Side-chain replacements in a nanobody against guanosine-3',5'-bis(diphosphate) 3'-pyrophosphohydrolase

The target is guanosine-3',5'-bis(diphosphate) 3'-pyrophosphohydrolase: MSKKQAKMTSVAYALAANAFDGVFDRGGRPYFEHCLEVCRKLGPKASDKLKQVAILHDYLEDVQGATRDDLIDMGFSPDVVESIVRLTKVHGKDYKDPDVYEEYLQGIEDNRMACLVKMCDFRHNSDLRRLKGVTEKDMKRSFKYQEGYYRLVNVANLWGWSSEQKEM

The starting nanobody, numbered sequentially along its chain, is: ELQLVESGGGLVQAGGSLTVSCAASGRSISDRPLGWSRQAPGKERELVAGIDDDGYAAYADTVKGRFTISRDNAKNTLYLQMNSLKPEDTAMYYCAATQKIGDNYYYAYWGQGTQVTVSG

The two are predicted to dock like this:
Amino acid sequence: MSKKQAKMTSVAYALAANAFDGVFDRGGRPYFEHCLEVCRKLGPKASDKLKQVAILHDYLEDVQGATRDDLIDMGFSPDVVESIVRLTKVHGKDYKDPDVYEEYLQGIEDNRMACLVKMCDFRHNSDLRRLKGVTEKDMKRSFKYQEGYYRLVNVANLWGWSSEQKEM
Amino acid sequence: ELQLVESGGGLVQAGGSLTVSCAASGRSISDRPLGWSRQAPGKERELVAGIDDDGYAAYADTVKGRFTISRDNAKNTLYLQMNSLKPEDTAMYYCAATQKIGDNYYYAYWGQGTQVTVSG
Repeated sequence: MSKKQAKMTSVAYALAANAFDGVFDRGGRPYFEHCLEVCRKLGPKASDKLKQVAILHDYLEDVQGATRDDLIDMGFSPDVVESIVRLTKVHGKDYKDPDVYEEYLQGIEDNRMACLVKMCDFRHNSDLRRLKGVTEKDMKRSFKYQEGYYRLVNVANLWGWSSEQKEM
Repeated sequence: ELQLVESGGGLVQAGGSLTVSCAASGRSISDRPLGWSRQAPGKERELVAGIDDDGYAAYADTVKGRFTISRDNAKNTLYLQMNSLKPEDTAMYYCAATQKIGDNYYYAYWGQGTQVTVSG
């Protein structure tokens, strides 16, 4: 277990907690708990790099002004940053368009850490118990995320990817 | 920059009614879930009511049947009609708007609040 990577996991926690301060889900819980739960769903043997991707999976998408170079300069390794980039939707694209969404998922499917993290993200976002009052729109969204989850499970099974594998 | 400003708070007798409003500026709120929270002295902030972008509303058990949340997207405004008010409803009432973060909506914009005081 690398002391450098354990330190960067701590940095990732601090970064996400600060960046999303004051942000609450529709059940009244802090957004940061979403980051923690995605991380927890990877399992107890997940590497530090995998945890860093999970904690920061929305960072580049949703923190104004954040860039991949910022993360590199902070000391995150290029493979961690690449995985976060693949998880990041590009503003200006319409992800309701099936072709845009397909391209996004294909980019995730080609990267082990992005795929494993997105599986956990889909599971947590599909959990309707987190909502106070569930609408038909919420149910449709949950169904879409469950479809995404099983698609990525099939990809991970095809390549033999698991959260217990080490990165280099 | 999305900004939220509450108004309409005040002193009201128990059993009375009051409507609080929340004016949004800088951006349209029509595309997102909105909500009202409240915080009584010495207590934690609690969600009172929420309304999605299609108009479906949900309420805390303590206010069901007495409070009605509504939105007027053309006026970029959120409302909370409070009926049958009780002294326990005394609180600072905060308007909130969500932001999409990743694949979900999260309350990320808050007003400064408007005080509602229920006497008697």

Every structure described here, and every gain or loss in binding, is a computational estimate rather than a measurement.

In round 1, D52->E + I101->V is predicted to weaken binding. In the starting nanobody, D52 of CDR2 rests against target T135, while I101 of CDR3 nestles among target F20, V23, Y31, D58 and D62. Valine, one carbon smaller, may fill that site less well, but the variant cannot be placed reliably and either replacement could be responsible. The starting sequence remains the working design.

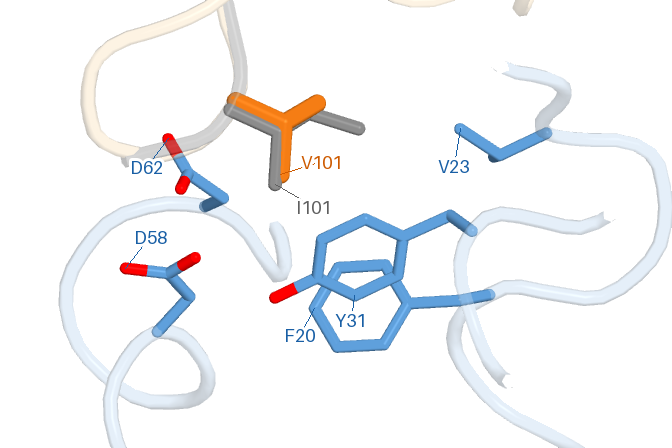
I101->V beside target F20, V23, Y31, D58 and D62, with the old side chain gray, the new one orange and target residues blue. Only one of the repeated predictions is pictured each time, with dashes for its possible hydrogen bonds; a bond that most other predictions lack is treated as absent in the text.

Round 2 makes Y105->D in CDR3, which is predicted to strengthen binding. The tyrosine only grazes target D25 and R26, and the aspartate grazes R26 alone. Elsewhere, binder N104 gains a hydrogen bond to target R141, and binder D54 stops packing against target K137. An acid may suit the nearby target arginines, although its direct contact explains little. D105 enters the working design.

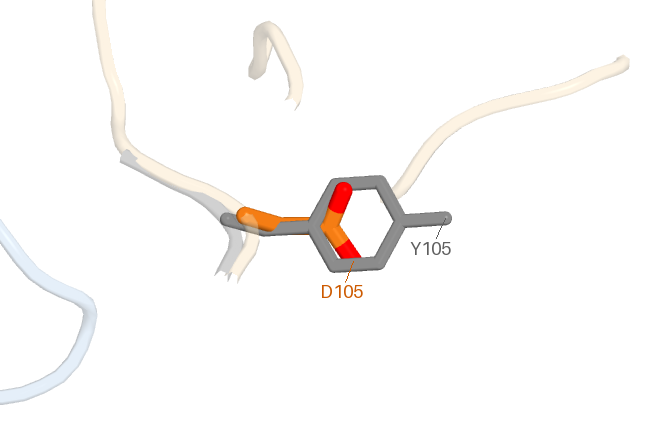
Y105->D, with no target residue near enough to be drawn.

In round 3, S28->P + K100->E + N104->D is strongly disfavored by the calculation. Beforehand, S28 in CDR1 has no lasting contact, K100 brushes target D62, and N104 hydrogen-bonds to target N125 and R141. No dependable model of the new complex emerges, so the cost cannot be assigned to any one replacement.

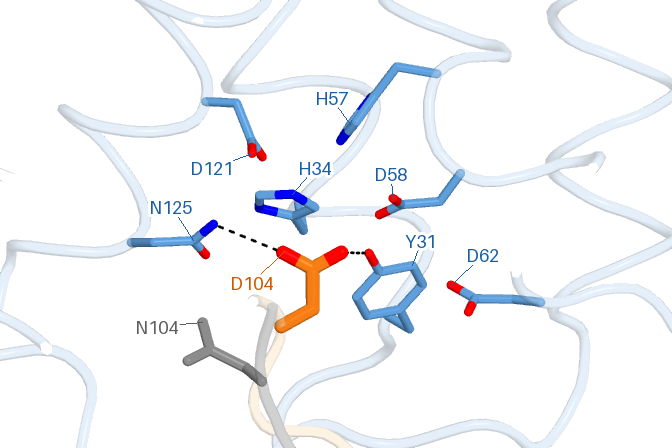
N104->D with target residues including H34, D58, D121 and N125.

Round 4, D103->Y + Y106->A + Y107->L, is predicted to impair binding severely. In the working design, D103 forms salt bridges with target K89 and K118. Binder Y106 lies against target V23, F24, D25 and Y31, and binder Y107 leans on target R26 while making a backbone-to-backbone hydrogen bond with F24. The variant's placement is uncertain, but removing the charge and both rings plausibly strips CDR3 of several supports at once.

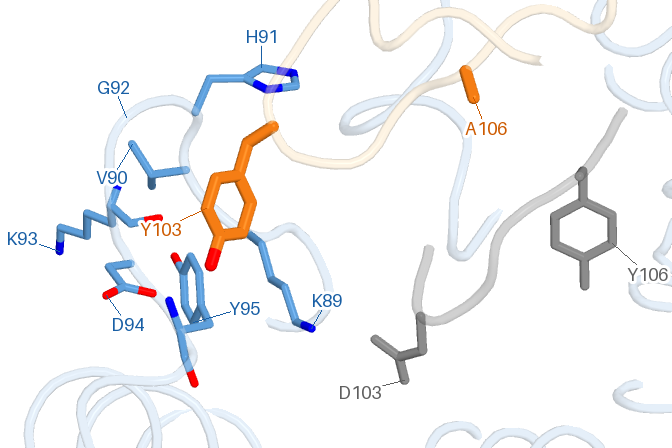
D103->Y + Y106->A overlaid on the working design's pose, with target K89 through Y95.

The lone replacement of round 5, G102->D, is predicted to diminish binding greatly. The glycine's backbone hydrogen-bonds to target D62, in an acidic region that includes target D58 and E61. The variant yields no trustworthy pose. An aspartate here could crowd the site, repel those acids or strain a loop shape that glycine adopts easily.

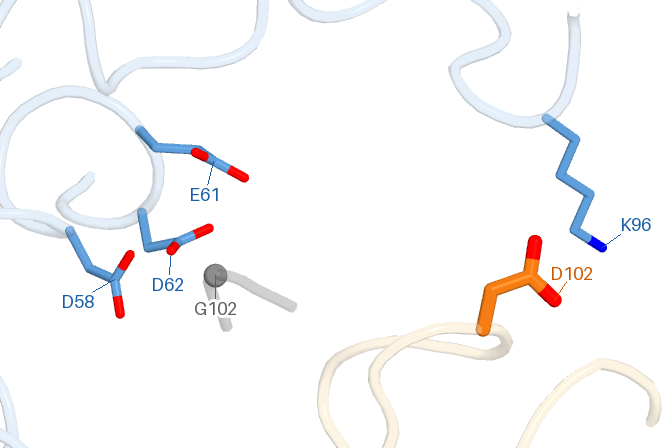
G102->D overlaid on the working design's pose, with target D58, E61, D62 and K96.

Round 6 tests A108->Q, and the result is far inferior by the score. The methyl group of this CDR3 alanine meets target V23 in a small hydrophobic contact. Glutamine is probably too long or too polar for the spot, though its own contacts cannot be established.

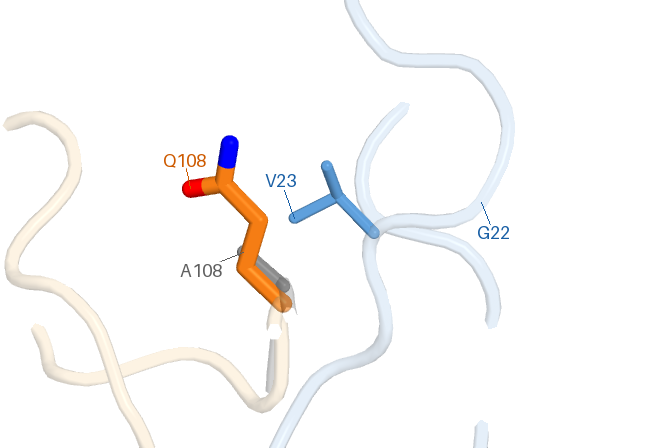
A108->Q beside target G22 and V23.

In round 7, Y56->S + A58->Y + N104->D is predicted to boost binding. Within CDR2, S56 gives up the tyrosine's packing on target T135, and position 58 trades glancing contact with target K132 and G133 for a light touch on R26. In CDR3, position 104 exchanges its hydrogen bonds for salt bridges with target R26, R130 and R141. Binder D105 also pairs with R141, while binder D54 loses its bridge to target K137.

Matching the arginine cluster with negative charge is the likeliest explanation, although no variant isolates it. Since N104->D also appears in round 3, the loss there probably reflects its companions or the surrounding sequence. All three replacements from round 7 join the working design.

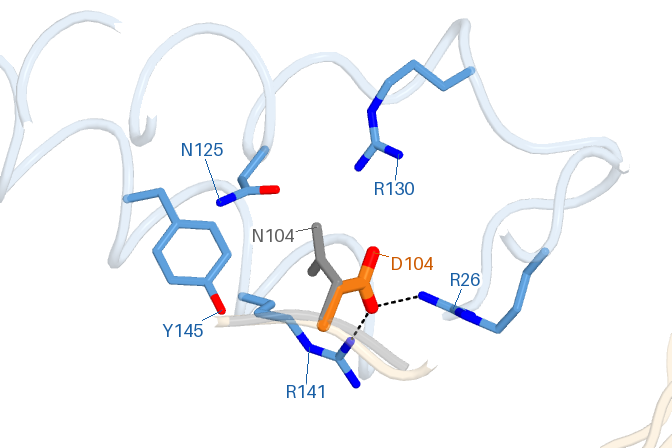
N104->D among target R26, N125, R130, R141 and Y145.

Round 8 combines K100->L + I101->Y + Y106->W and is predicted to weaken binding sharply. Binder K100 only skims target D62, but I101 and Y106 both sit against target V23 and Y31. Enlarging both may overfill this shared surface, though there is no reliable structure to confirm it.

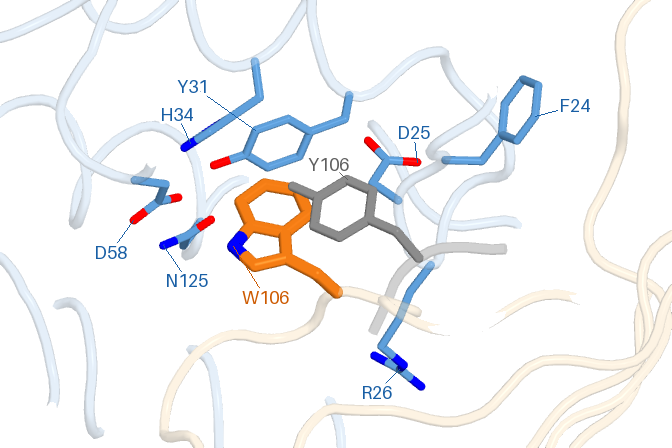
Y106->W with target residues including F24, D25, R26 and Y31.

In round 9, D52->T + G102->Q + Y107->W is heavily disfavored by the calculation. Binder D52 is by now only loosely in touch with target T135 and K137, whereas G102 bonds to target D62 and Y107 lies along target F24, D25 and R26. The new contacts are unresolved. Losing the glycine is a reasonable suspect, given round 5, but the other replacements may contribute.

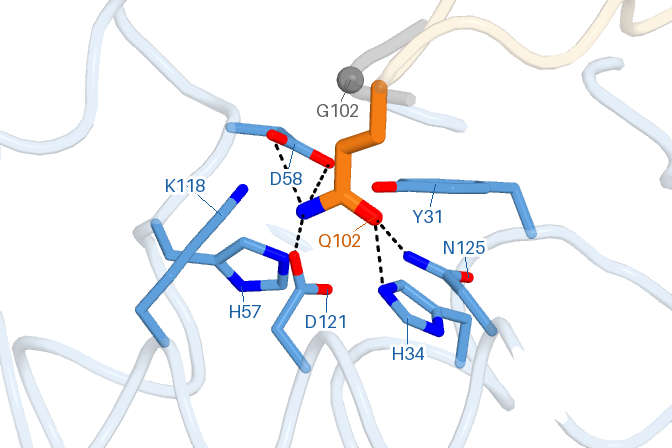
G102->Q with target residues including Y31, H34, D58 and K118.

Round 10, I101->M + G102->K + Y106->F, is predicted to impair binding greatly. It alters both residues that cover target V23 and Y31, and puts a lysine at the position bonded to target D62. A positive charge might seem apt beside that acid, yet the variant finds no convincing pose. This fits a need for glycine at 102, without clearing the other two replacements.

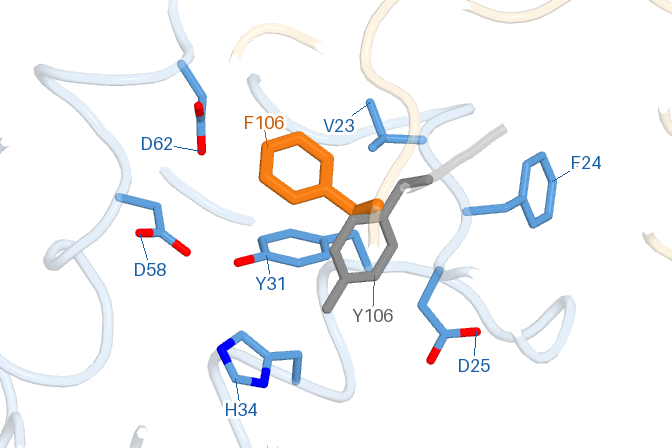
Y106->F with target residues including V23, F24, D25 and Y31.

With P33->D + Q99->R, round 11 is much inferior by the score. P33 in CDR1 makes no persistent contact, and Q99 in CDR3 just reaches target D62. These contacts do not explain the loss, and the variant's are unknown. Proline restricts the backbone, so it may help by holding the binder's loops in shape.

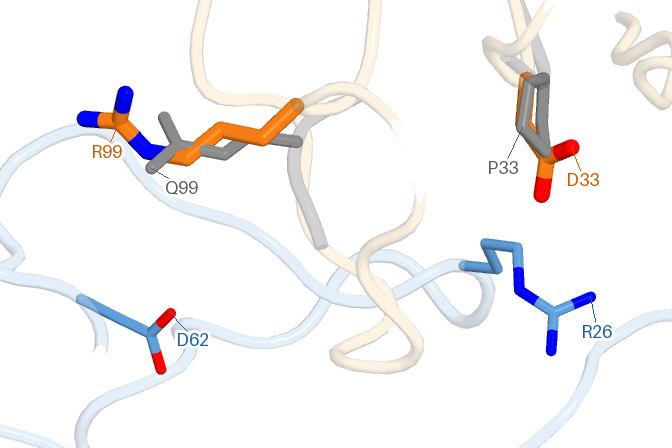
P33->D + Q99->R overlaid on the working design's pose, with target R26 and D62.

In round 12, D52->I + A108->V is predicted to diminish binding. I52 packs against target T135, which the aspartate only brushes, and V108 keeps the alanine's contact with target V23. However, binder I101 loses contact with target D58, and binder D104 loses its bridge to target R26. The branched side chains may shift CDR3, consistent with the preference for alanine in round 6. The working design is still that of round 7.

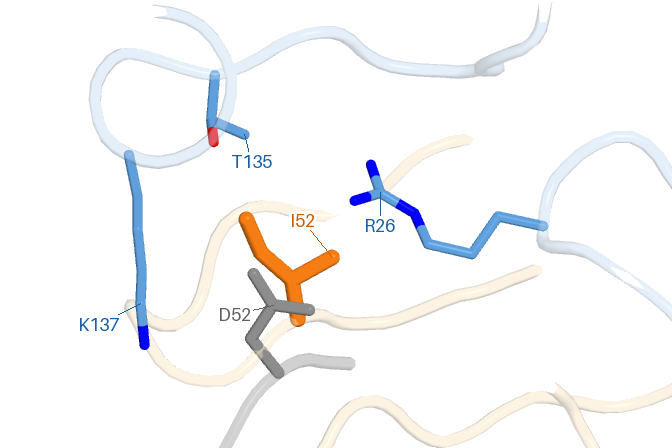
D52->I with target R26, T135 and K137.

Round 13 pairs Q99->R + D104->E and is predicted to improve binding. Where glutamine merely grazes target D62, R99 hydrogen-bonds to its backbone. E104, a methylene longer than aspartate, keeps the bridges to target R130 and R141, packs against N125, R141 and Y145, and hydrogen-bonds to Y145. The bridges from position 104 to target R26 and from binder D105 to target R141 are lost.

The extra reach seems to outweigh those losses, although the two contributions cannot be separated. The result also points toward P33->D as the likelier liability in round 11. R99 and E104 pass into the working design.

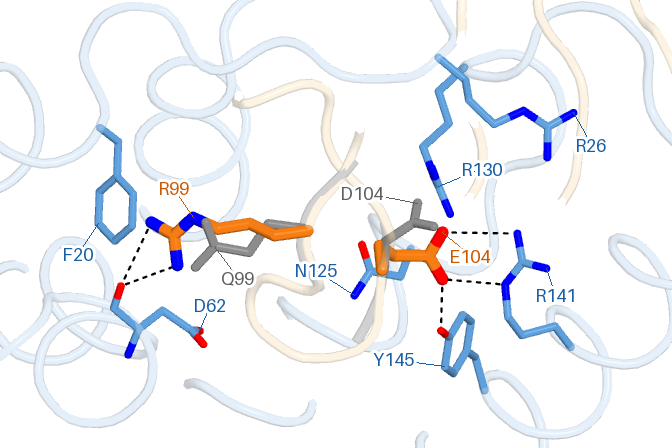
Q99->R + D104->E with target residues including D62, N125, R130, R141 and Y145.

In round 14, R32->F + P33->L + Y58->S is strongly disfavored by the calculation. Neither CDR1 residue touches the target consistently, but binder Y58 now rests on target R26 and G133. The variant cannot be positioned with confidence. Loss of the ring, a reshaped CDR1 or both could account for the decline.

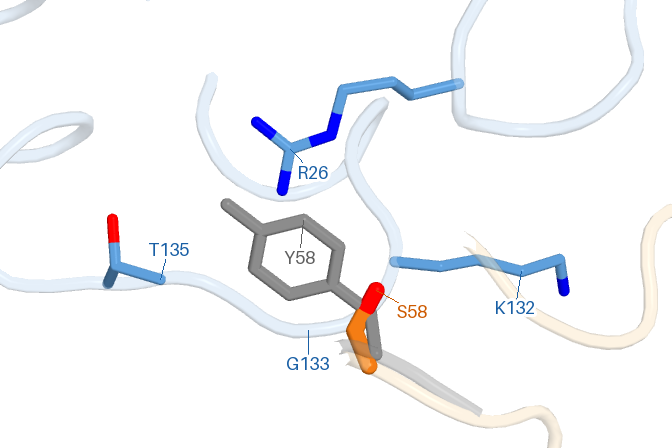
Y58->S overlaid on the working design's pose, with target R26, K132, G133 and T135.

Round 15, R32->F + P33->A + Y58->A, is predicted to weaken binding. The CDR1 positions still make no steady contact, and binder A58 retains target G133 but loses R26. Binder Y107 also slips off target D25. New salt bridges, from binder E44 to target R29 and binder E104 to target R26, apparently do not compensate, and the working design is unchanged.

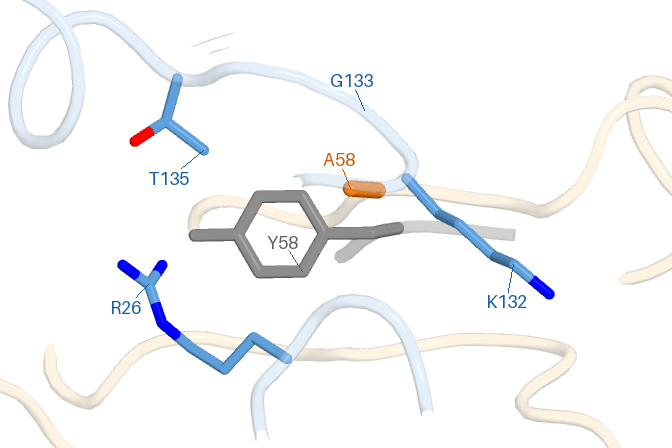
Y58->A with target R26, K132, G133 and T135.

The best design is therefore that of round 13, carrying Y56->S + A58->Y + Q99->R + N104->E + Y105->D. It is far superior to the start by the score, and its interface is modelled with moderate confidence. Its sequence is: ELQLVESGGGLVQAGGSLTVSCAASGRSISDRPLGWSRQAPGKERELVAGIDDDGSAYYADTVKGRFTISRDNAKNTLYLQMNSLKPEDTAMYYCAATRKIGDEDYYAYWGQGTQVTVSG

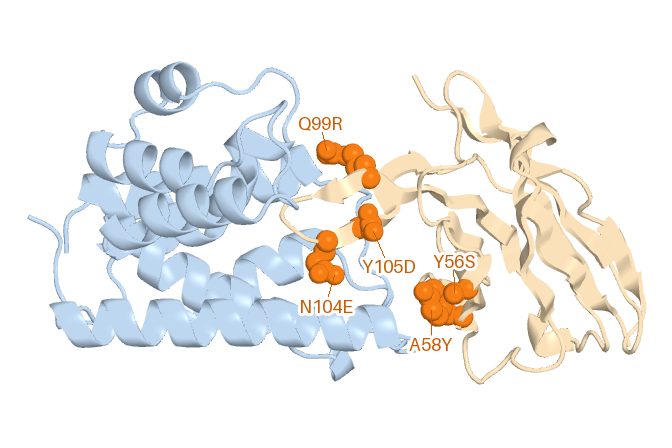
The whole final complex, with the target pale blue, the binder pale orange and side chains that differ from the start as orange spheres.

Against this target, the predictions favor an interface carried by CDR3. Its charged part uses acids, with D103 facing target K89 and K118, E104 reaching target R130, R141 and Y145, and aspartate preferred to tyrosine at 105. Its packing part sets I101, the rings of Y106 and Y107, and a small A108 against the target surface around V23, F24 and Y31. Binder G102 and R99 hydrogen-bond to target D62. Support comes from binder D52 and D53 pairing with target K137, binder Y58 and L47 resting on target R26, and framework W110 meeting target G22 and F24.

The calculations most clearly disfavor aspartate at binder position 102 and glutamine at 108. On the less direct evidence of combined replacements, they also argue against other side chains at 102, resizing I101, Y106 or Y107, removing the charge of D103, and giving up P33 or the ring of Y58.